Student: The target is an EVE domain-containing protein: MPNHWLMKSEPHVYPWSQLVADGSTHWDGVRNYQARNIMRDDMKLGDLVLFYHSNCKPPHVAGVARVCKEGYPDHTAQDPTSNYFDAKATPENPRWIMVDIEHVQGMPELVPLPDMRDNVELEGMPLLQRFMRLSVQSVSKKNFKTVCHMGGLSRIPGE

The starting design is a 65-residue minibinder: DPEREYREQLAEMTPEDLEDLAAAAGYVAERHGGRISLLQLAEILLGLSDAKVAQLAKEYRRRHQ

Modelled complex:
């Protein structure tokens, strides 16, 4: 059984429509140690991902993705021209990790954060905690299914 | 109580992420001349990406070494 995750992306940086067009992407630029550790240690090939758009009105889940490559060095850390450059990252000690994710299924209905907060079935979901900053989060199988149903999916990815 | 909720979130962070967030908070607070409440600061920081927090933390430490 796959694990379930939520990953945050800002629409102006990498929108859901771009993942649909690309088919897959490397998930670079993560500079939070807890999120890095999750990607390095816990995310596995075939795991399912709620693709979440932060910093927009309203914030929302746009679709379902899947881990298609497990953690490996984030090349943008070693690129001096990148906004994500880290001078302490070297080929011998890359410091930062990315995964690849691929498109699975867009939500027929976007799932707004306010609607998720109003859904008692999702009580306890980490995303819904005030001040939750973590950009890669664990999602229970139960909450994953509930969000997918809210998004209008009758067939839940991974089932 | 939102201040309690924020402190509870901070308590669950790894030490390294908390150190970066604290340094970034220092950077933001200086730009506001020290006239910013804990919750206002928390909301500003919540709106920053992980990469931006790391960038501000690095800059803050550089200025205060």

Where do they meet?

Tutor: The binder's helices contact a target loop bearing Phe131 and Arg133, the stretch from Asn32 to Gln34, and Tyr84. Every structure and outcome here is a computer prediction, with nothing measured. Each variant is made from the baseline, the best binder design so far.

Student: What about leucine 21 to histidine? In helix 2, this leucine rests against target Arg133.

Tutor: It ranks worse. The binder shifts pose, and His21 has no steady target contact. Losing the leucine's packing may unsettle this arrangement.

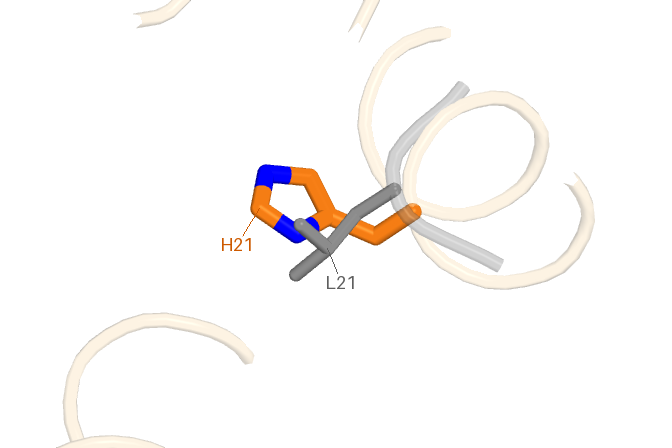
Leucine 21 to histidine, with the old binder laid onto the new pose and no target residue near enough to draw; close-ups show old side chains gray, new ones orange and target residues blue. Only one of the repeated predictions is pictured each time, with dashes for its possible hydrogen bonds; a bond that most other predictions lack is treated as absent in the text.

Student: And tyrosine 6 to phenylalanine, leucine 39 to tyrosine, leucine 46 to alanine and leucine 48 to phenylalanine? Tyr6 and Leu46 pack against target Phe131, which Leu39 grazes. Leu46 and the Leu48 backbone contact target Arg133.

Tutor: This underperforms badly in silico, with no reliable placement. Reshaping so much around target Phe131 may spoil its fit, but no single mutation can be blamed.

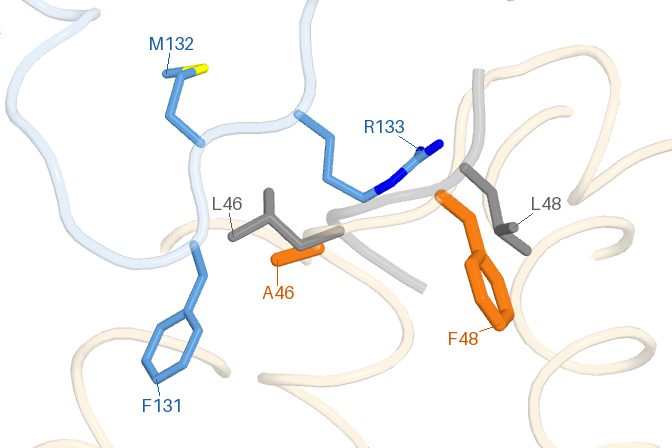
Leucine 46 to alanine and leucine 48 to phenylalanine, beside target Phe131, Met132 and Arg133.

Student: Glutamate 16 to arginine, aspartate 17 to tryptophan, leucine 21 to isoleucine and leucine 46 to alanine? Glu16 touches target Tyr33, Asp17 hydrogen-bonds along target Asn32 to Gln34, and both leucines meet target Arg133.

Tutor: It comes out far behind in the prediction, its pose uncertain. One plausible cause is that tryptophan cannot accept Asp17's hydrogen bonds.

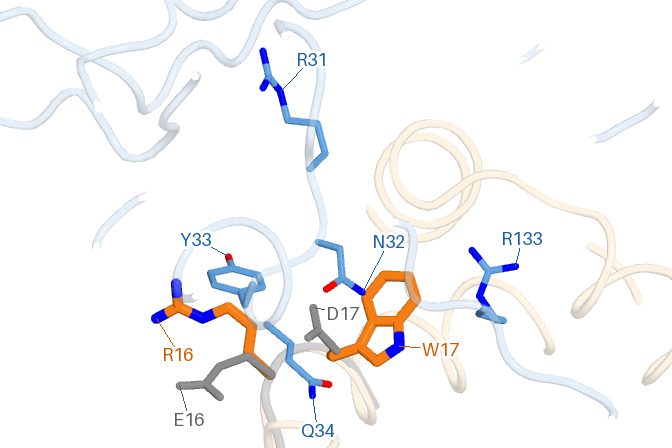
Aspartate 17 to tryptophan and glutamate 16 to arginine, overlaid on the earlier pose near target Asn32, Tyr33 and Gln34.

Student: Glutamine 9 to methionine, glutamate 12 to lysine, aspartate 50 to glutamate and valine 53 to alanine? Gln9 hydrogen-bonds to target Gln129, and Asp50 to target Ser135 while salt-bridging Arg133. Glu12 and Val53 brush target Gln34 and Arg133, respectively.

Tutor: They are predicted to destabilize the complex greatly, and no dependable pose emerges. Disturbing two polar anchors at once could explain it.

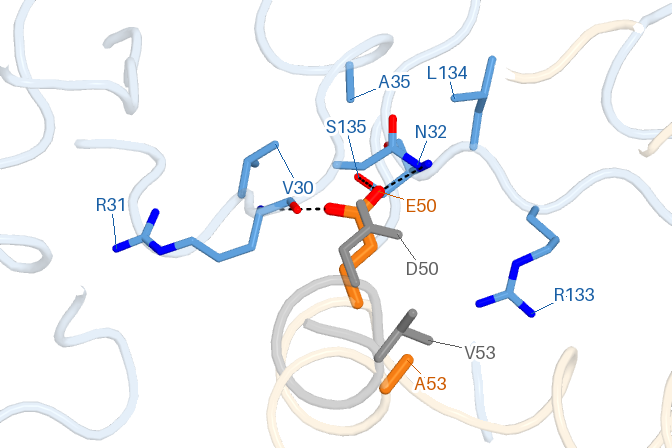
Aspartate 50 to glutamate and valine 53 to alanine, near target Asn32, Arg133 and Ser135.

Student: Glutamate 16 to tyrosine, aspartate 17 to serine, glutamate 43 to glutamine and alanine 51 to tryptophan? The first two contact target Tyr33, Glu43 skims target Arg130 and Phe131, and Ala51 meets target Tyr84.

Tutor: It ranks far worse and cannot be placed with confidence. Serine may be too short for Asp17's bonds, though the other mutations could also contribute.

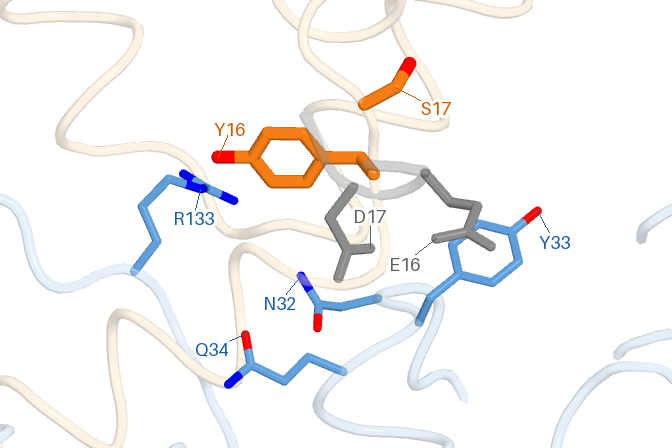
Aspartate 17 to serine and glutamate 16 to tyrosine, overlaid on the earlier pose near target Asn32, Tyr33 and Gln34.

Student: Glutamate 12 to lysine, leucine 46 to glutamate, alanine 51 to phenylalanine and leucine 56 to alanine? Glu12 grazes target Gln34, Leu46 lies against target Phe131 and Arg133, Ala51 meets target Tyr84, and Leu56 has no steady partner.

Tutor: This outperforms the baseline in silico, so all four carry forward. Lys12 hydrogen-bonds to target Gln129, Glu46 still packs against target Phe131, and Phe51 covers target Asn83 and Tyr84. Ala56 stays clear. The new bond and broader aromatic contact may both help, but neither is tested alone.

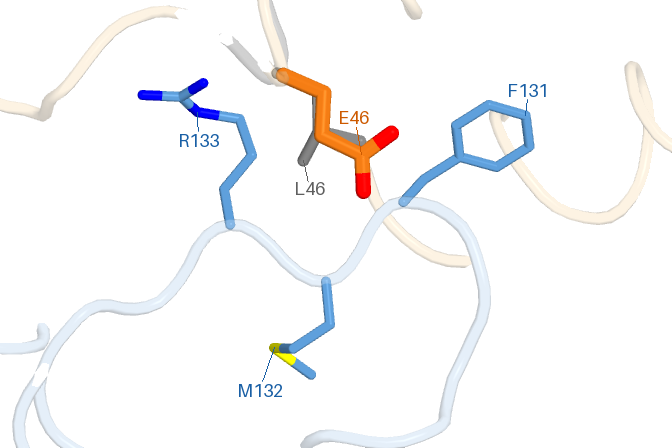
Leucine 46 to glutamate, beside target Phe131, Met132 and Arg133.

Student: Tyrosine 6 to asparagine, leucine 21 to glutamine, serine 49 to lysine and lysine 52 to isoleucine? Tyr6 packs against target Phe131 and Leu21 against target Arg133. Ser49 brushes target Arg133 and Glu10, and Lys52 salt-bridges that glutamate.

Tutor: A much weaker binder is expected, with no trustworthy pose. Giving up both ring packing and a charge pair probably contributes.

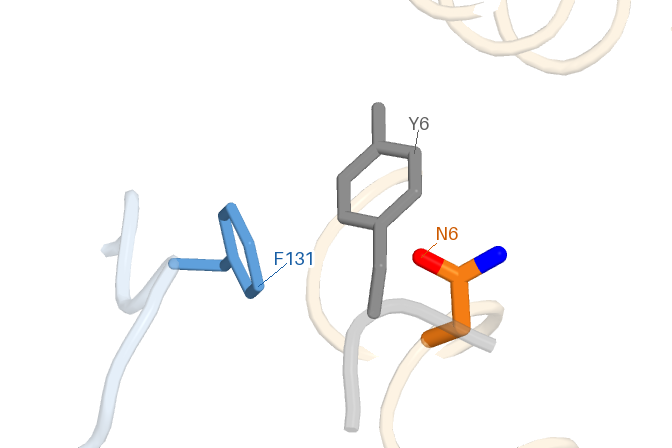
Tyrosine 6 to asparagine, overlaid on the earlier pose beside target Phe131.

Student: What about leucine 21 to histidine on this baseline, where the leucine still touches target Arg133?

Tutor: It comes out ahead in the prediction and becomes the baseline. His21 only grazes target Arg133, which gains a hydrogen bond to the binder's Ser49 backbone and loses its salt bridge with Asp50. These contacts don't clearly explain the gain, but the reversal suggests that histidine's effect depends on the four mutations adopted meanwhile.

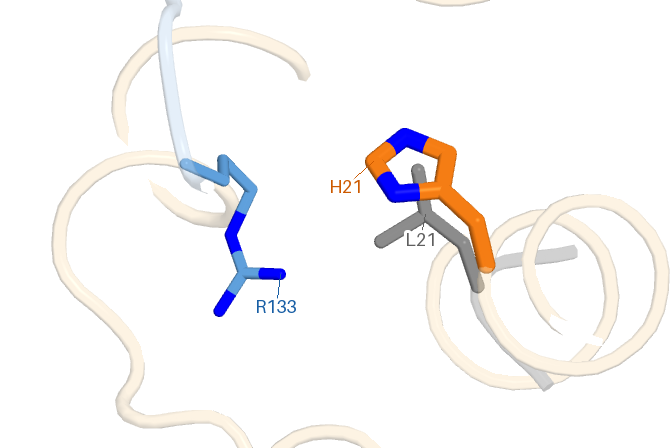
Leucine 21 to histidine, beside target Arg133.

Student: Methionine 13 to leucine? This loop residue lightly touches target Gln34.

Tutor: It underperforms in silico. Leu13 loses that touch, although the binder's Val53 now packs against target Arg133. Methionine's longer, flexible chain may fit better.

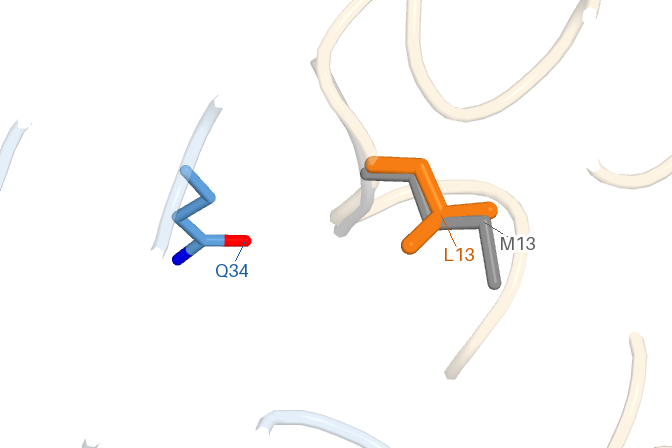
Methionine 13 to leucine, near target Gln34.

Student: Tyrosine 6 to isoleucine, replacing the helix 1 ring against target Phe131?

Tutor: That ranks worse. Ile6 packs against target Arg130 and Phe131, and binder Glu5 gains a salt bridge to that arginine. However, binder Gln9 loses its hold on the target's Arg130 backbone and Met132. Tyrosine may position the helix better.

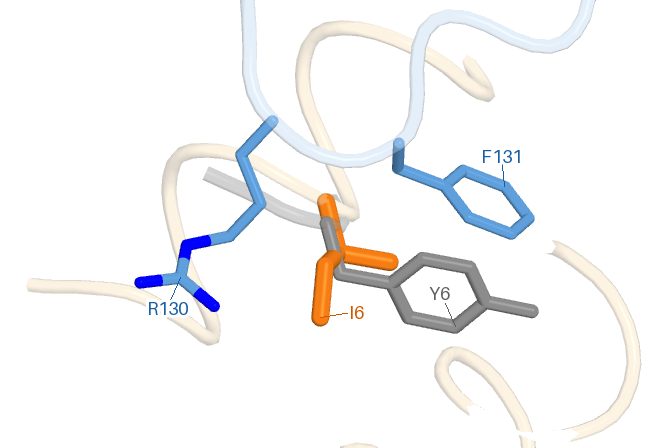
Tyrosine 6 to isoleucine, beside target Arg130 and Phe131.

Student: Aspartate 50 to glutamine? From helix 4, Asp50 touches target Asn32 and hydrogen-bonds to target Ser135.

Tutor: The prediction puts it far behind. Gln50 keeps both contacts and adds a bond to the target's Arg133 backbone, while binder Gln9 loses its bond to target Arg130. Contacts alone hardly explain so large a drop; aspartate's shortness or charge may matter.

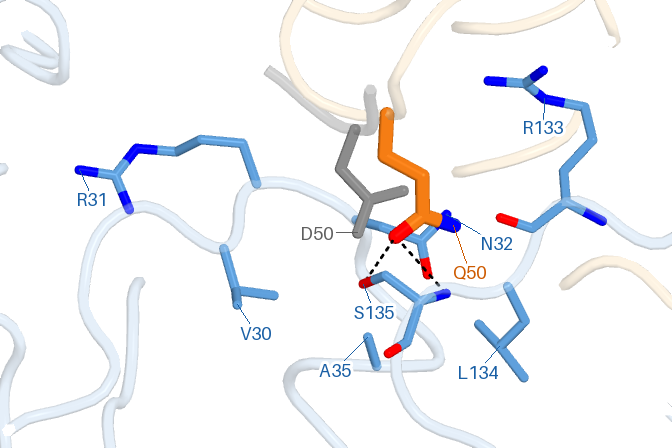
Aspartate 50 to glutamine, among target Asn32, Arg133 and Ser135.

Student: Histidine 21 to asparagine, tyrosine 27 to phenylalanine, phenylalanine 51 to arginine and alanine 54 to tyrosine? His21 skims target Arg133, Tyr27 has no steady partner, Phe51 covers target Asn83 and Tyr84, and Ala54 grazes target Arg31.

Tutor: The set is predicted to destabilize the complex. Tyr54 packs against target Arg31 and hydrogen-bonds to target Asp86, but Arg51 keeps only target Tyr84, and Asn21 and Phe27 make no lasting contact. Losing the ring at 51 may outweigh the additions.

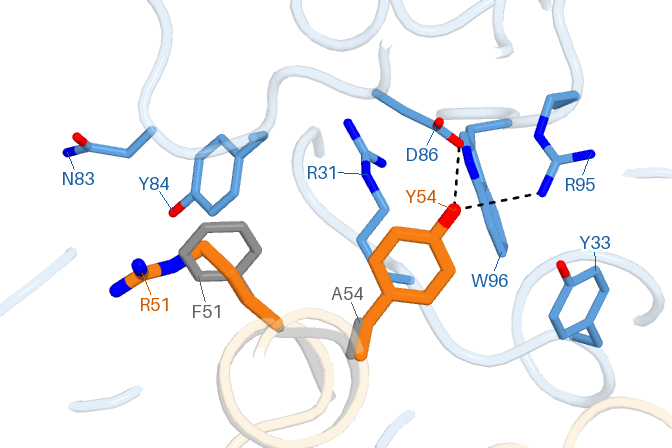
Phenylalanine 51 to arginine and alanine 54 to tyrosine, near target Arg31, Asn83, Tyr84 and Asp86.

Student: Aspartate 50 to leucine, at the contact with target Asn32 and Ser135?

Tutor: It ranks far worse, and its placement is unreliable. Leucine's side chain cannot hydrogen-bond. Together with the glutamine result, this suggests a preference for something both short and acidic.

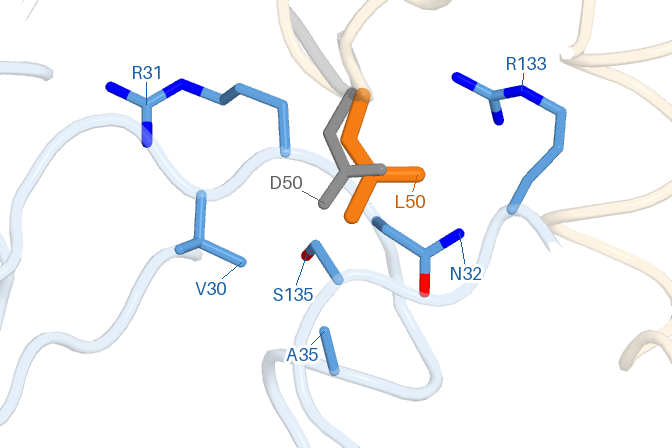
Aspartate 50 to leucine, overlaid on the earlier pose near target Asn32, Arg133 and Ser135.

Student: Valine 53 to tyrosine? This helix 4 valine just reaches target Arg133.

Tutor: Binding is expected to be much weaker. Tyr53 packs against that arginine and Asp50's salt bridge returns, but the binder loses Ser49's bond to it, Gln9's bond to target Arg130 and Asp50's contact with target Asn32. The ring probably crowds the site.

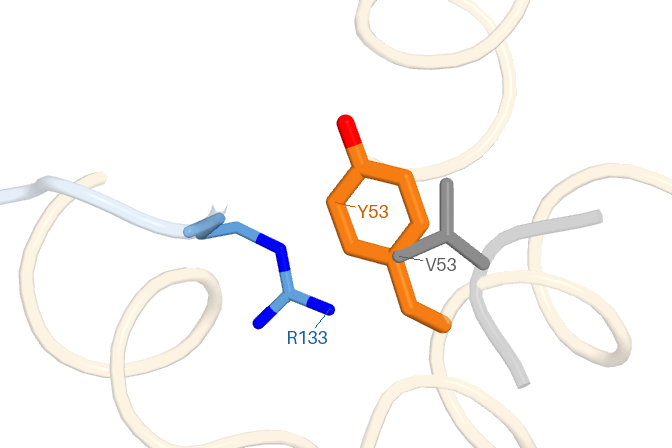
Valine 53 to tyrosine, beside target Arg133.

Student: Glutamine 9 to alanine, aspartate 20 to arginine, alanine 42 to methionine and glycine 47 to glutamate? Gln9 contacts target Gln129 through Met132, Ala42 meets target Phe131, and Asp20 and Gly47 brush target Tyr33 and Asn55, respectively.

Tutor: It underperforms by a wide margin in silico. Met42 keeps its packing, and Arg20 and Glu47 bond to the target backbone at Arg31 and Asn55. But Ala9 merely grazes target Phe131, and Arg20 sits near the like charge of target Arg95. Either could be costly.

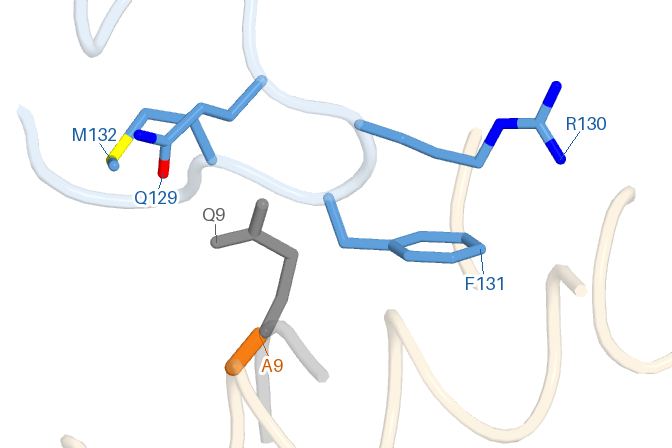
Glutamine 9 to alanine, beside target Gln129, Arg130, Phe131 and Met132.

Student: Phenylalanine 51 to proline, replacing the ring against target Asn83 and Tyr84?

Tutor: It falls far behind in the prediction, without a credible pose. Proline removes the aromatic surface and may distort helix 4.

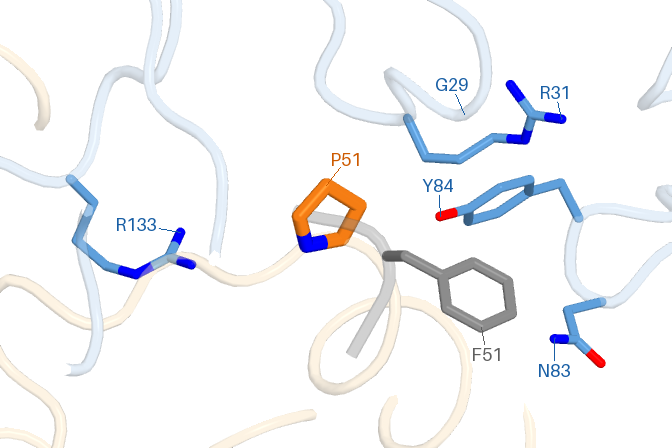
Phenylalanine 51 to proline, overlaid on the earlier pose near target Asn83 and Tyr84.

Student: Which design is best overall?

Tutor: The one carrying Lys12, His21, Glu46, Phe51 and Ala56. It ranks far better than the start, with a confidently predicted interface: DPEREYREQLAKMTPEDLEDHAAAAGYVAERHGGRISLLQLAEILEGLSDFKVAQAAKEYRRRHQ

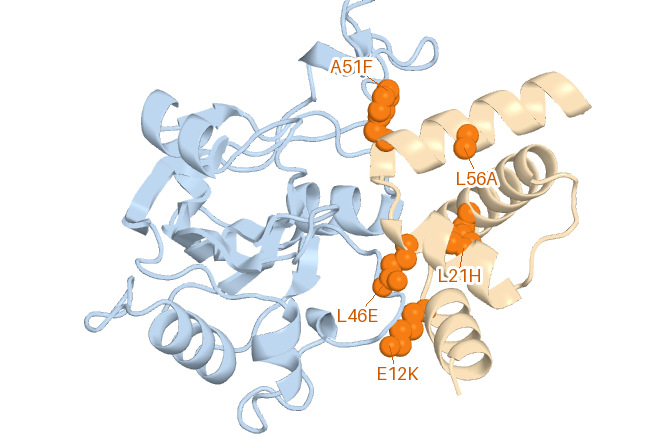
The final complex, with the target pale blue, the binder pale orange and side chains that differ from the start as orange spheres.

Student: So what does this target want?

Tutor: The predictions favor surrounding target Phe131 with the binder's aromatic Tyr6, polar Gln9, Ala42 and Glu46, while backbone groups at binder positions 45, 48 and 49 hold target Arg133. They favor aspartate at 50 for target Ser135, methionine at 13, and histidine at 21 once the other mutations are present. Asp17 against the target's Asn32 to Gln34 stretch, Lys12 against its Gln129 and a ring at 51 against its Tyr84 also look useful, though the evidence comes largely from combined mutations. They disfavor isoleucine at 6, glutamine or leucine at 50, proline at 51 and a bulky ring at 53.